# Designing a nanobody against thiamine phosphate synthase

The target is thiamine phosphate synthase from Maritalea.

Target sequence: MRAQIYLITPPDAEPAFASTLQSVLKGTEVAAVLIQRGEREDDAYLEVAKALIPIAQNAGAAALLDNMPEAVNKLGADGVHMTGAAKEILNAVKSLKPASIVGAGGIHSKHDAMTKGELNVDYVFFGHLAPSKAADEFTPEELADWWAETMEIPAVGFDPEQTDTKVRFEFRALRENVWSAQDPATRLKQILGAAE

Starting nanobody, numbered sequentially along the chain: QVQLVESGGGLVQAGGSLKVSCAASGRTFSDLSFAWFRQAPGKEREFVSGINIDGDTKYADSVKGRFTISRDNTKNTVSLQMDSLKPEDTAVYYCAATPLKRRFFINEFWYHYWGQGTQVTVSS

The two are predicted to dock like this:
Amino acid sequence: MRAQIYLITPPDAEPAFASTLQSVLKGTEVAAVLIQRGEREDDAYLEVAKALIPIAQNAGAAALLDNMPEAVNKLGADGVHMTGAAKEILNAVKSLKPASIVGAGGIHSKHDAMTKGELNVDYVFFGHLAPSKAADEFTPEELADWWAETMEIPAVGFDPEQTDTKVRFEFRALRENVWSAQDPATRLKQILGAAE
Amino acid sequence: QVQLVESGGGLVQAGGSLKVSCAASGRTFSDLSFAWFRQAPGKEREFVSGINIDGDTKYADSVKGRFTISRDNTKNTVSLQMDSLKPEDTAVYYCAATPLKRRFFINEFWYHYWGQGTQVTVSS
Repeated sequence: MRAQIYLITPPDAEPAFASTLQSVLKGTEVAAVLIQRGEREDDAYLEVAKALIPIAQNAGAAALLDNMPEAVNKLGADGVHMTGAAKEILNAVKSLKPASIVGAGGIHSKHDAMTKGELNVDYVFFGHLAPSKAADEFTPEELADWWAETMEIPAVGFDPEQTDTKVRFEFRALRENVWSAQDPATRLKQILGAAE
Repeated sequence: QVQLVESGGGLVQAGGSLKVSCAASGRTFSDLSFAWFRQAPGKEREFVSGINIDGDTKYADSVKGRFTISRDNTKNTVSLQMDSLKPEDTAVYYCAATPLKRRFFINEFWYHYWGQGTQVTVSS
């Protein structure tokens, strides 16, 4: 099965990032773009989101907001990625599905995965957007392997930091490994070619 | 659940026209967005065209201007009119549906329901 790409924007992206995102998405089949909030205040984040949503959507990808379910309909996004408490995720599911996507992250244990996975989310995300060591018991890769053997809800995860691990995500999450390159568009194509 | 059944495939000469149709049953038709995908021998399945619940459409660059997608909420059908057909259009054509009502996704993952496909063959 062909890997599905889940592309995460830089945490400090500004509206001008739209041109880079458009270049990277051209000629690739990206399933989703998560517009990462980073440390921005609501107004600054909404400005970036307004610029990037149409770029993702015109390329045929789902445009996802970062922990801001109330803005999905107002901005015309396709959904939201939620990392908060299960109650907040459930509220987002009840208000937004099935017309919009709700994904769950912020998973630190198998118990978190089961709790959040039972909320009727569209995917679960193993790994963290910000540097974190919260998954003391298991790596994101170990959680994802266990999840794939146990559950039907799709998992999203980052490519392994070591190349000798066999992690099978339905979605491959990509971020700095694309954006830090001198030519991000070429880097994405190289990453996709190496996975063949 | 939703069942999708394609029809209208066949053999056609290059430059000709063909219409494929997709009949949907089960869940309410008006709640779904639809797309056509195709898969040529030895190639990955690719997006061809989509239509959302509002009737907005999207086309892959390779078919834009030649193909027309439409939906008929009275007959619960989605159709793809294919004009100026080329040998490169030879493929199995799949109808797909999603409850994600407002968007056109080019990635097949976001489509939850799939038909069995109908063969279109364009002879040179």

All structures and binding effects here are predicted, not measured.

## Step 1: leucine 100 to arginine

Problem: The binder's Leu100, in CDR3, packs against the target's Ser100 and Ile101. What does arginine do here?

Solution: Predicted affinity is about the same, so the starting design remains the incumbent. Arginine contacts target Ala99 and Ile101 and forms a salt bridge with Asp122, perhaps only offsetting the cost of immobilizing a flexible, charged side chain.

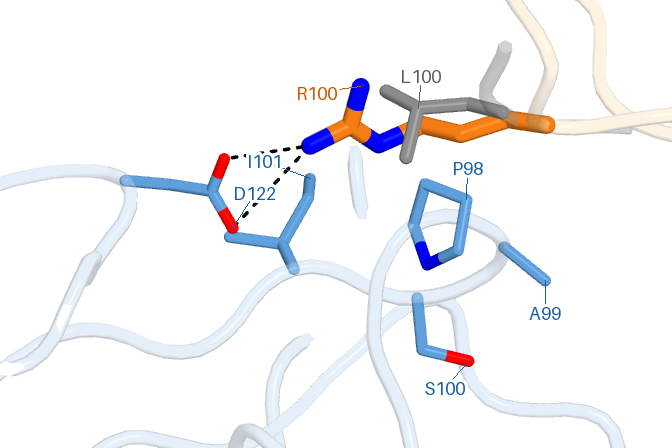
Leucine 100 to arginine near target Ala99, Ile101 and Asp122, with the old side chain gray, the new one orange and target residues blue. Here and below, any dashes link polar atoms that lie close in one sampled model; the text counts only contacts that most of the models share.

## Step 2: proline 99 to valine, asparagine 107 to tyrosine

Problem: In CDR3, Pro99 rests on target Pro98, while Asn107 hydrogen-bonds to target Gln4 and touches Ala31. How do these mutations fare together?

Solution: The design ranks worse and is dropped. Valine keeps the Pro98 contact, and tyrosine meets target Gln4, Ala31 and Phe171 without the hydrogen bond. Either tyrosine's bulk or the loss of proline's rigidity could be responsible.

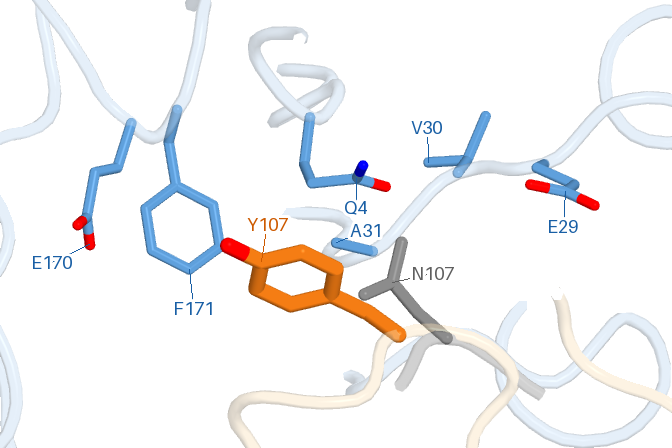
Asparagine 107 to tyrosine near target Gln4, Ala31 and Phe171.

## Step 3: isoleucine 106 to glutamine, tryptophan 110 to phenylalanine

Problem: CDR3's Ile106 touches target Glu29 and Gly60, with a backbone hydrogen bond to the latter. The binder's Trp110 lies against target Ala62, Ile101 and Phe171 and hydrogen-bonds to Ala31's backbone. What follows when both change?

Solution: The variant is expected to be a far weaker binder, and the incumbent stays. No reliable bound arrangement emerges. Phenylalanine lacks tryptophan's size and ring NH, and glutamine is polar, so either could undermine the fit.

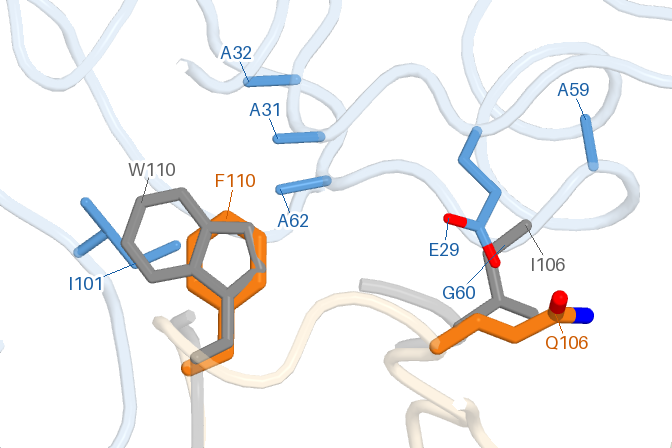
Isoleucine 106 to glutamine and tryptophan 110 to phenylalanine near target Glu29, Ala31, Gly60, Ala62 and Ile101.

## Step 4: lysine 58 to histidine

Problem: Lys58, in CDR2, hydrogen-bonds to the backbone of target Asn58. How does histidine compare?

Solution: Predicted affinity is higher, making this the new incumbent. Histidine has no lasting contact with the target, so the contacts do not explain the gain.

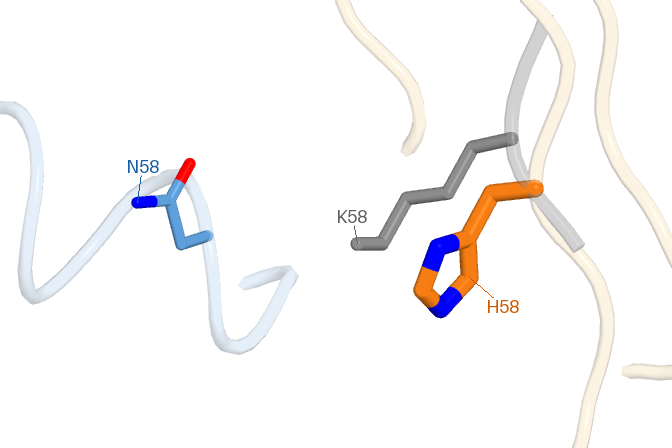
Lysine 58 to histidine near target Asn58.

## Step 5: phenylalanine 109 to tyrosine

Problem: CDR3's Phe109 sits against target Pro154 and Phe171. What does an added hydroxyl do?

Solution: The design ranks about level with the incumbent, which stays. Tyrosine keeps the packing and hydrogen-bonds to target Asp122's backbone, which may merely repay the cost of taking the hydroxyl out of water.

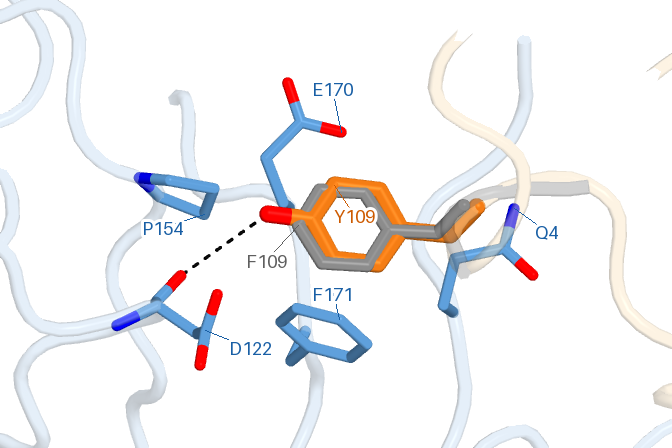
Phenylalanine 109 to tyrosine near target Asp122, Pro154 and Phe171.

## Step 6: isoleucine 106 to aspartate

Problem: The binder's Ile106 lies against target Glu29 and Gly60. What is the effect of a negative charge here?

Solution: A weaker binder is expected, and the mutation is discarded. Aspartate retains the backbone bond and packing with Gly60 but leaves Glu29, whose like charge probably repels it.

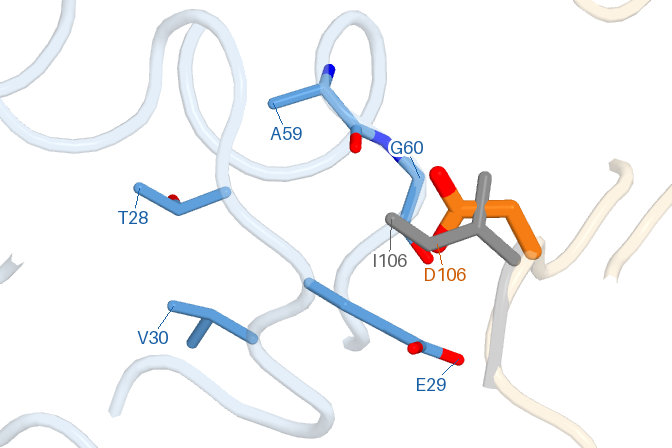
Isoleucine 106 to aspartate near target Glu29 and Gly60.

## Step 7: isoleucine 106 to leucine, asparagine 107 to alanine

Problem: The binder's Ile106 contacts target Glu29 and Gly60, and its neighbor Asn107 touches target Gln4 and Ala31, hydrogen-bonding to Gln4. How does this nonpolar pair fare?

Solution: It ranks better, and both mutations join the incumbent. Leucine keeps the Gly60 contacts, though not Glu29 in this model, and alanine touches only Ala31. Compact nonpolar packing may matter more than the Gln4 bond, but neither mutation can be credited alone.

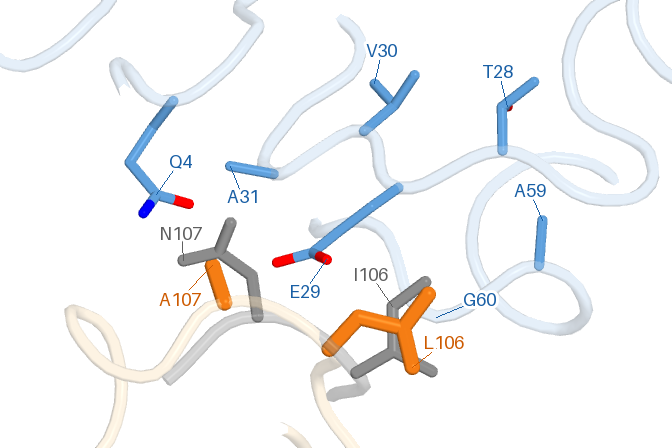
Isoleucine 106 to leucine and asparagine 107 to alanine near target Gln4, Glu29, Ala31 and Gly60.

## Step 8: phenylalanine 109 to tyrosine

Problem: The binder's Phe109 still packs against target Pro154 and Phe171. How does tyrosine behave in the current incumbent?

Solution: Predicted affinity is lower, so phenylalanine stays. Tyrosine keeps those contacts and touches target Glu170, but makes no bond to Asp122. An unpartnered hydroxyl would explain why a previously neutral mutation now carries a cost.

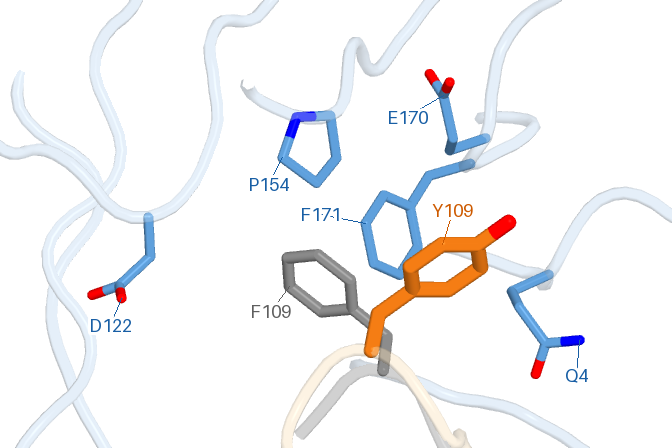
Phenylalanine 109 to tyrosine near target Pro154, Glu170 and Phe171.

## Step 9: leucine 100 to valine, alanine 107 to histidine

Problem: The binder's Leu100 spans target Ala99, Ser100 and Ile101, and its Ala107 touches target Ala31. What happens when one shrinks and the other grows?

Solution: The pair ranks worse and is not kept. Valine reaches only Ala99. Histidine restores a hydrogen bond to target Gln4, while the binder's Trp110 trades target Phe171 for Tyr123. Lost packing at 100 or crowding at 107 could account for the decline.

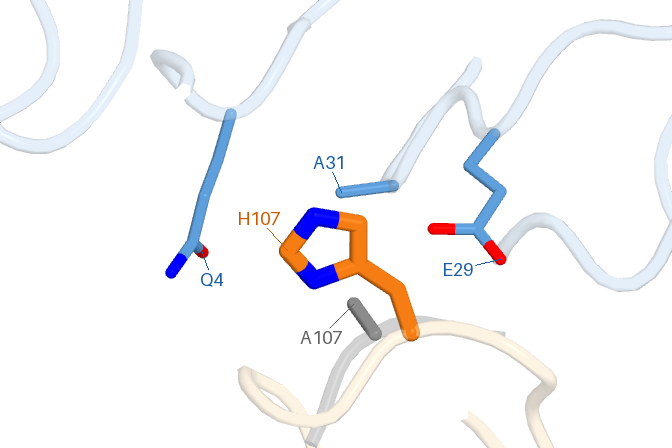
Alanine 107 to histidine near target Gln4 and Ala31.

## Step 10: arginine 103 to serine

Problem: CDR3's Arg103 forms a salt bridge with target Asp78 in the starting design, but only grazes target Asn58 in the incumbent. What does serine change?

Solution: The variant is expected to be a stronger binder and becomes the incumbent. Serine makes no persistent target contact, so the cause is unclear. Removing a long, underused charged side chain may help the loop settle.

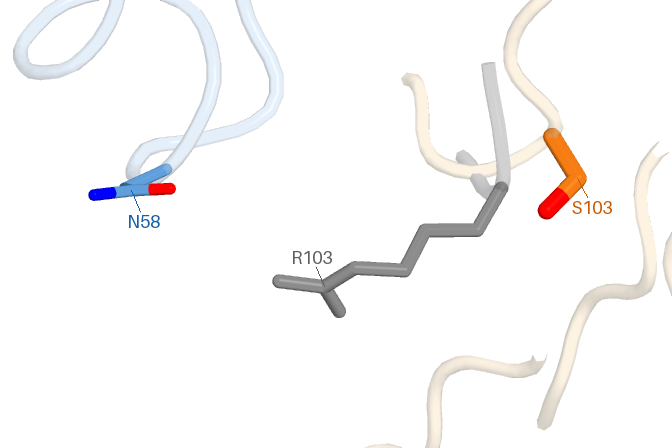
Arginine 103 to serine near target Asn58.

## Step 11: phenylalanine 104 to leucine

Problem: CDR3's Phe104 covers target Ala59 and Gly60. How does leucine do in its place?

Solution: Predicted affinity is far lower, and phenylalanine is retained. Leucine only brushes Gly60, and the binder's Arg102 loses its hydrogen bond to target Ala61's backbone. The flat ring probably suits these small residues and steadies the surrounding loop.

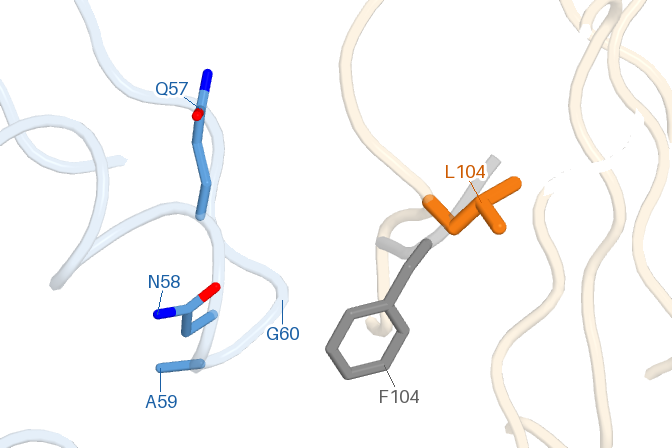
Phenylalanine 104 to leucine near target Ala59 and Gly60.

## Step 12: arginine 102 to tyrosine

Problem: CDR3's Arg102 forms a salt bridge with target Asp78, packs against Gln57 and hydrogen-bonds to the backbones of Gln57 and Ala61. What does an aromatic ring do here?

Solution: The design ranks worse, leaving the incumbent in place. Tyrosine touches only target Gly76, and the binder's Phe104 comes away from target Ala59 and Gly60. Arginine's charged tip, with its several donors, seems to anchor this stretch.

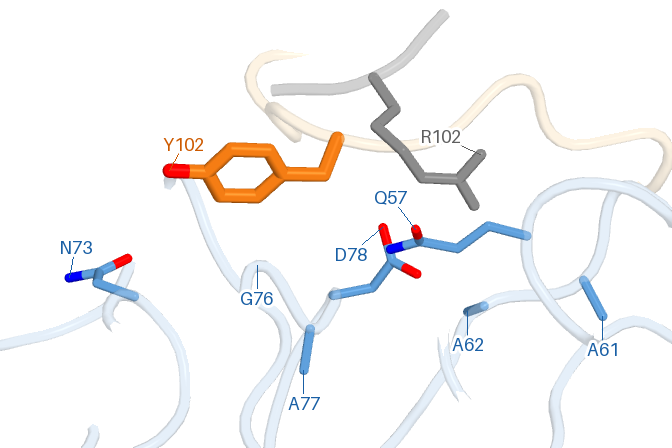
Arginine 102 to tyrosine near target Gln57, Ala61, Gly76 and Asp78.

## Step 13: phenylalanine 104 to isoleucine, leucine 106 to aspartate

Problem: The binder's Phe104 rests on target Ala59 and Gly60, and its Leu106 on target Glu29 and Gly60. What comes of mutating both?

Solution: This is expected to be a weaker binder, and neither mutation is kept. Isoleucine scarcely reaches Gly60, while aspartate holds Gly60 but loses Glu29. The binder's Arg102 releases target Ala61 and Asp78, and its Ser103 bonds to target Gln57 and Asp78. Both mutations plausibly contribute, though the contacts do not show why the drop is smaller than in step 11.

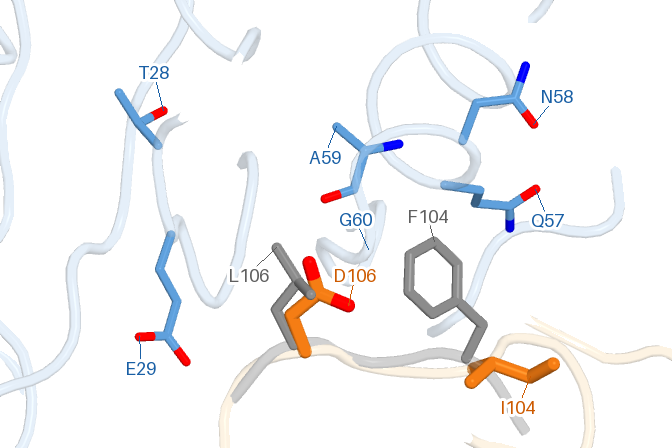
Phenylalanine 104 to isoleucine and leucine 106 to aspartate near target Glu29, Ala59 and Gly60.

## Step 14: arginine 27 to asparagine, phenylalanine 105 to tyrosine

Problem: Arg27, in CDR1, just skims target Pro98, while CDR3's Phe105 packs against target Ala62 and Asp78. How do these mutations fare?

Solution: Predicted affinity is essentially unchanged, and the incumbent stands. Asparagine has no stable target contact. Tyrosine keeps the packing, adds target Ala61 and hydrogen-bonds to Asp78. Both may be neutral, or their effects may cancel.

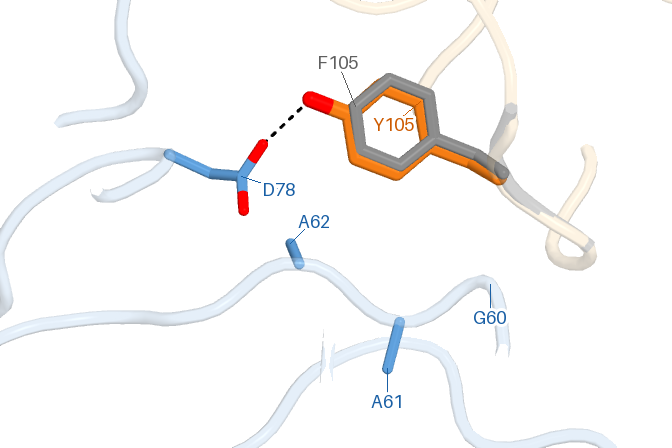
Phenylalanine 105 to tyrosine near target Ala61, Ala62 and Asp78.

## Step 15: lysine 101 to arginine, arginine 102 to alanine

Problem: CDR3's Lys101 hydrogen-bonds to target Asn73 and touches Ala99, while the binder's Arg102 engages target Gln57, Ala61 and Asp78. What if the arginine moves back one position?

Solution: The variant ranks worse and is set aside. The binder's Arg101 hydrogen-bonds to target Asn73, Ser100 and the Ala99 backbone, but its Ala102 hardly reaches target Asp78. Losing Arg102's network is the likelier cause, given step 12, though this pair does not isolate it.

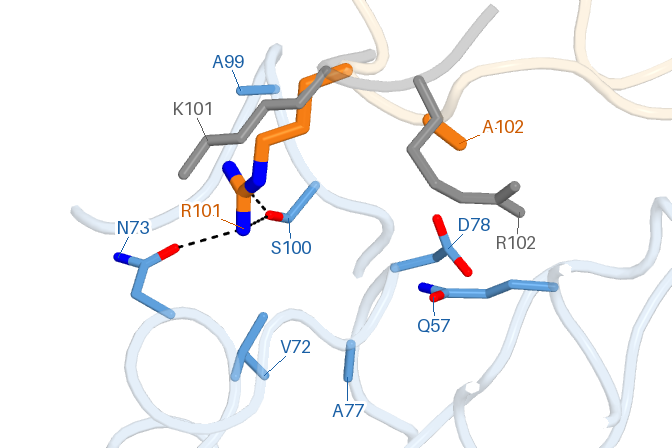
Lysine 101 to arginine and arginine 102 to alanine near target Gln57, Asn73, Asp78, Ala99 and Ser100.

## The resulting design

The best design is the incumbent from step 10, carrying lysine 58 to histidine, arginine 103 to serine, isoleucine 106 to leucine and asparagine 107 to alanine. Its predicted affinity is far higher than the starting design's, and its interface is modelled with confidence.

Final sequence: QVQLVESGGGLVQAGGSLKVSCAASGRTFSDLSFAWFRQAPGKEREFVSGINIDGDTHYADSVKGRFTISRDNTKNTVSLQMDSLKPEDTAVYYCAATPLKRSFFLAEFWYHYWGQGTQVTVSS

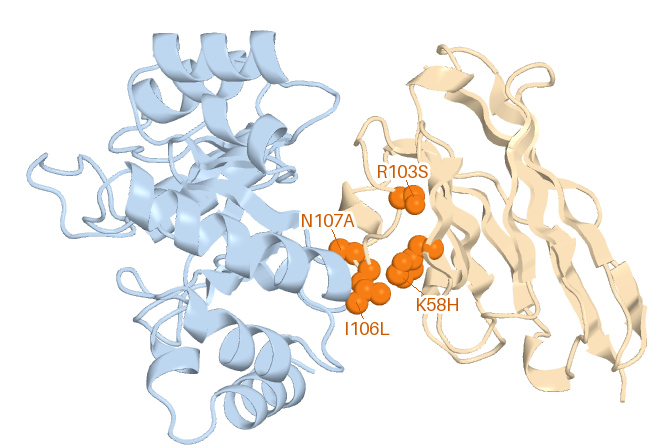
The final complex, with the target pale blue, the binder pale orange and side chains that differ from the start as orange spheres.

## What this target wants from a binder

The predictions favor an interface carried by CDR3, supported by a salt bridge from framework Glu44 to target Arg2. The clearest preferences are phenylalanine at binder position 104, over target Ala59 and Gly60, and arginine at 102, joining target Gln57, Ala61 and Asp78.

The favored design also sets aromatic rings against the target: Phe105 on Ala62, Phe109 on Pro154 and Phe171, and Trp110 on Ala62 and Ile101, with a hydrogen bond to Ala31. Binder position 100 takes a side chain long enough to reach target Ile101. Nonpolar Leu106 and small Ala107 do well together, while histidine at 58 and serine at 103 are preferred to the original long, charged residues.

The predictions argue against aspartate at binder position 106, aliphatic replacements at 104 and tyrosine at 109. Rings at 107 and phenylalanine at 110 are also suspect, though tested only alongside other mutations. An extra hydrogen bond or salt bridge does not by itself promise higher predicted affinity.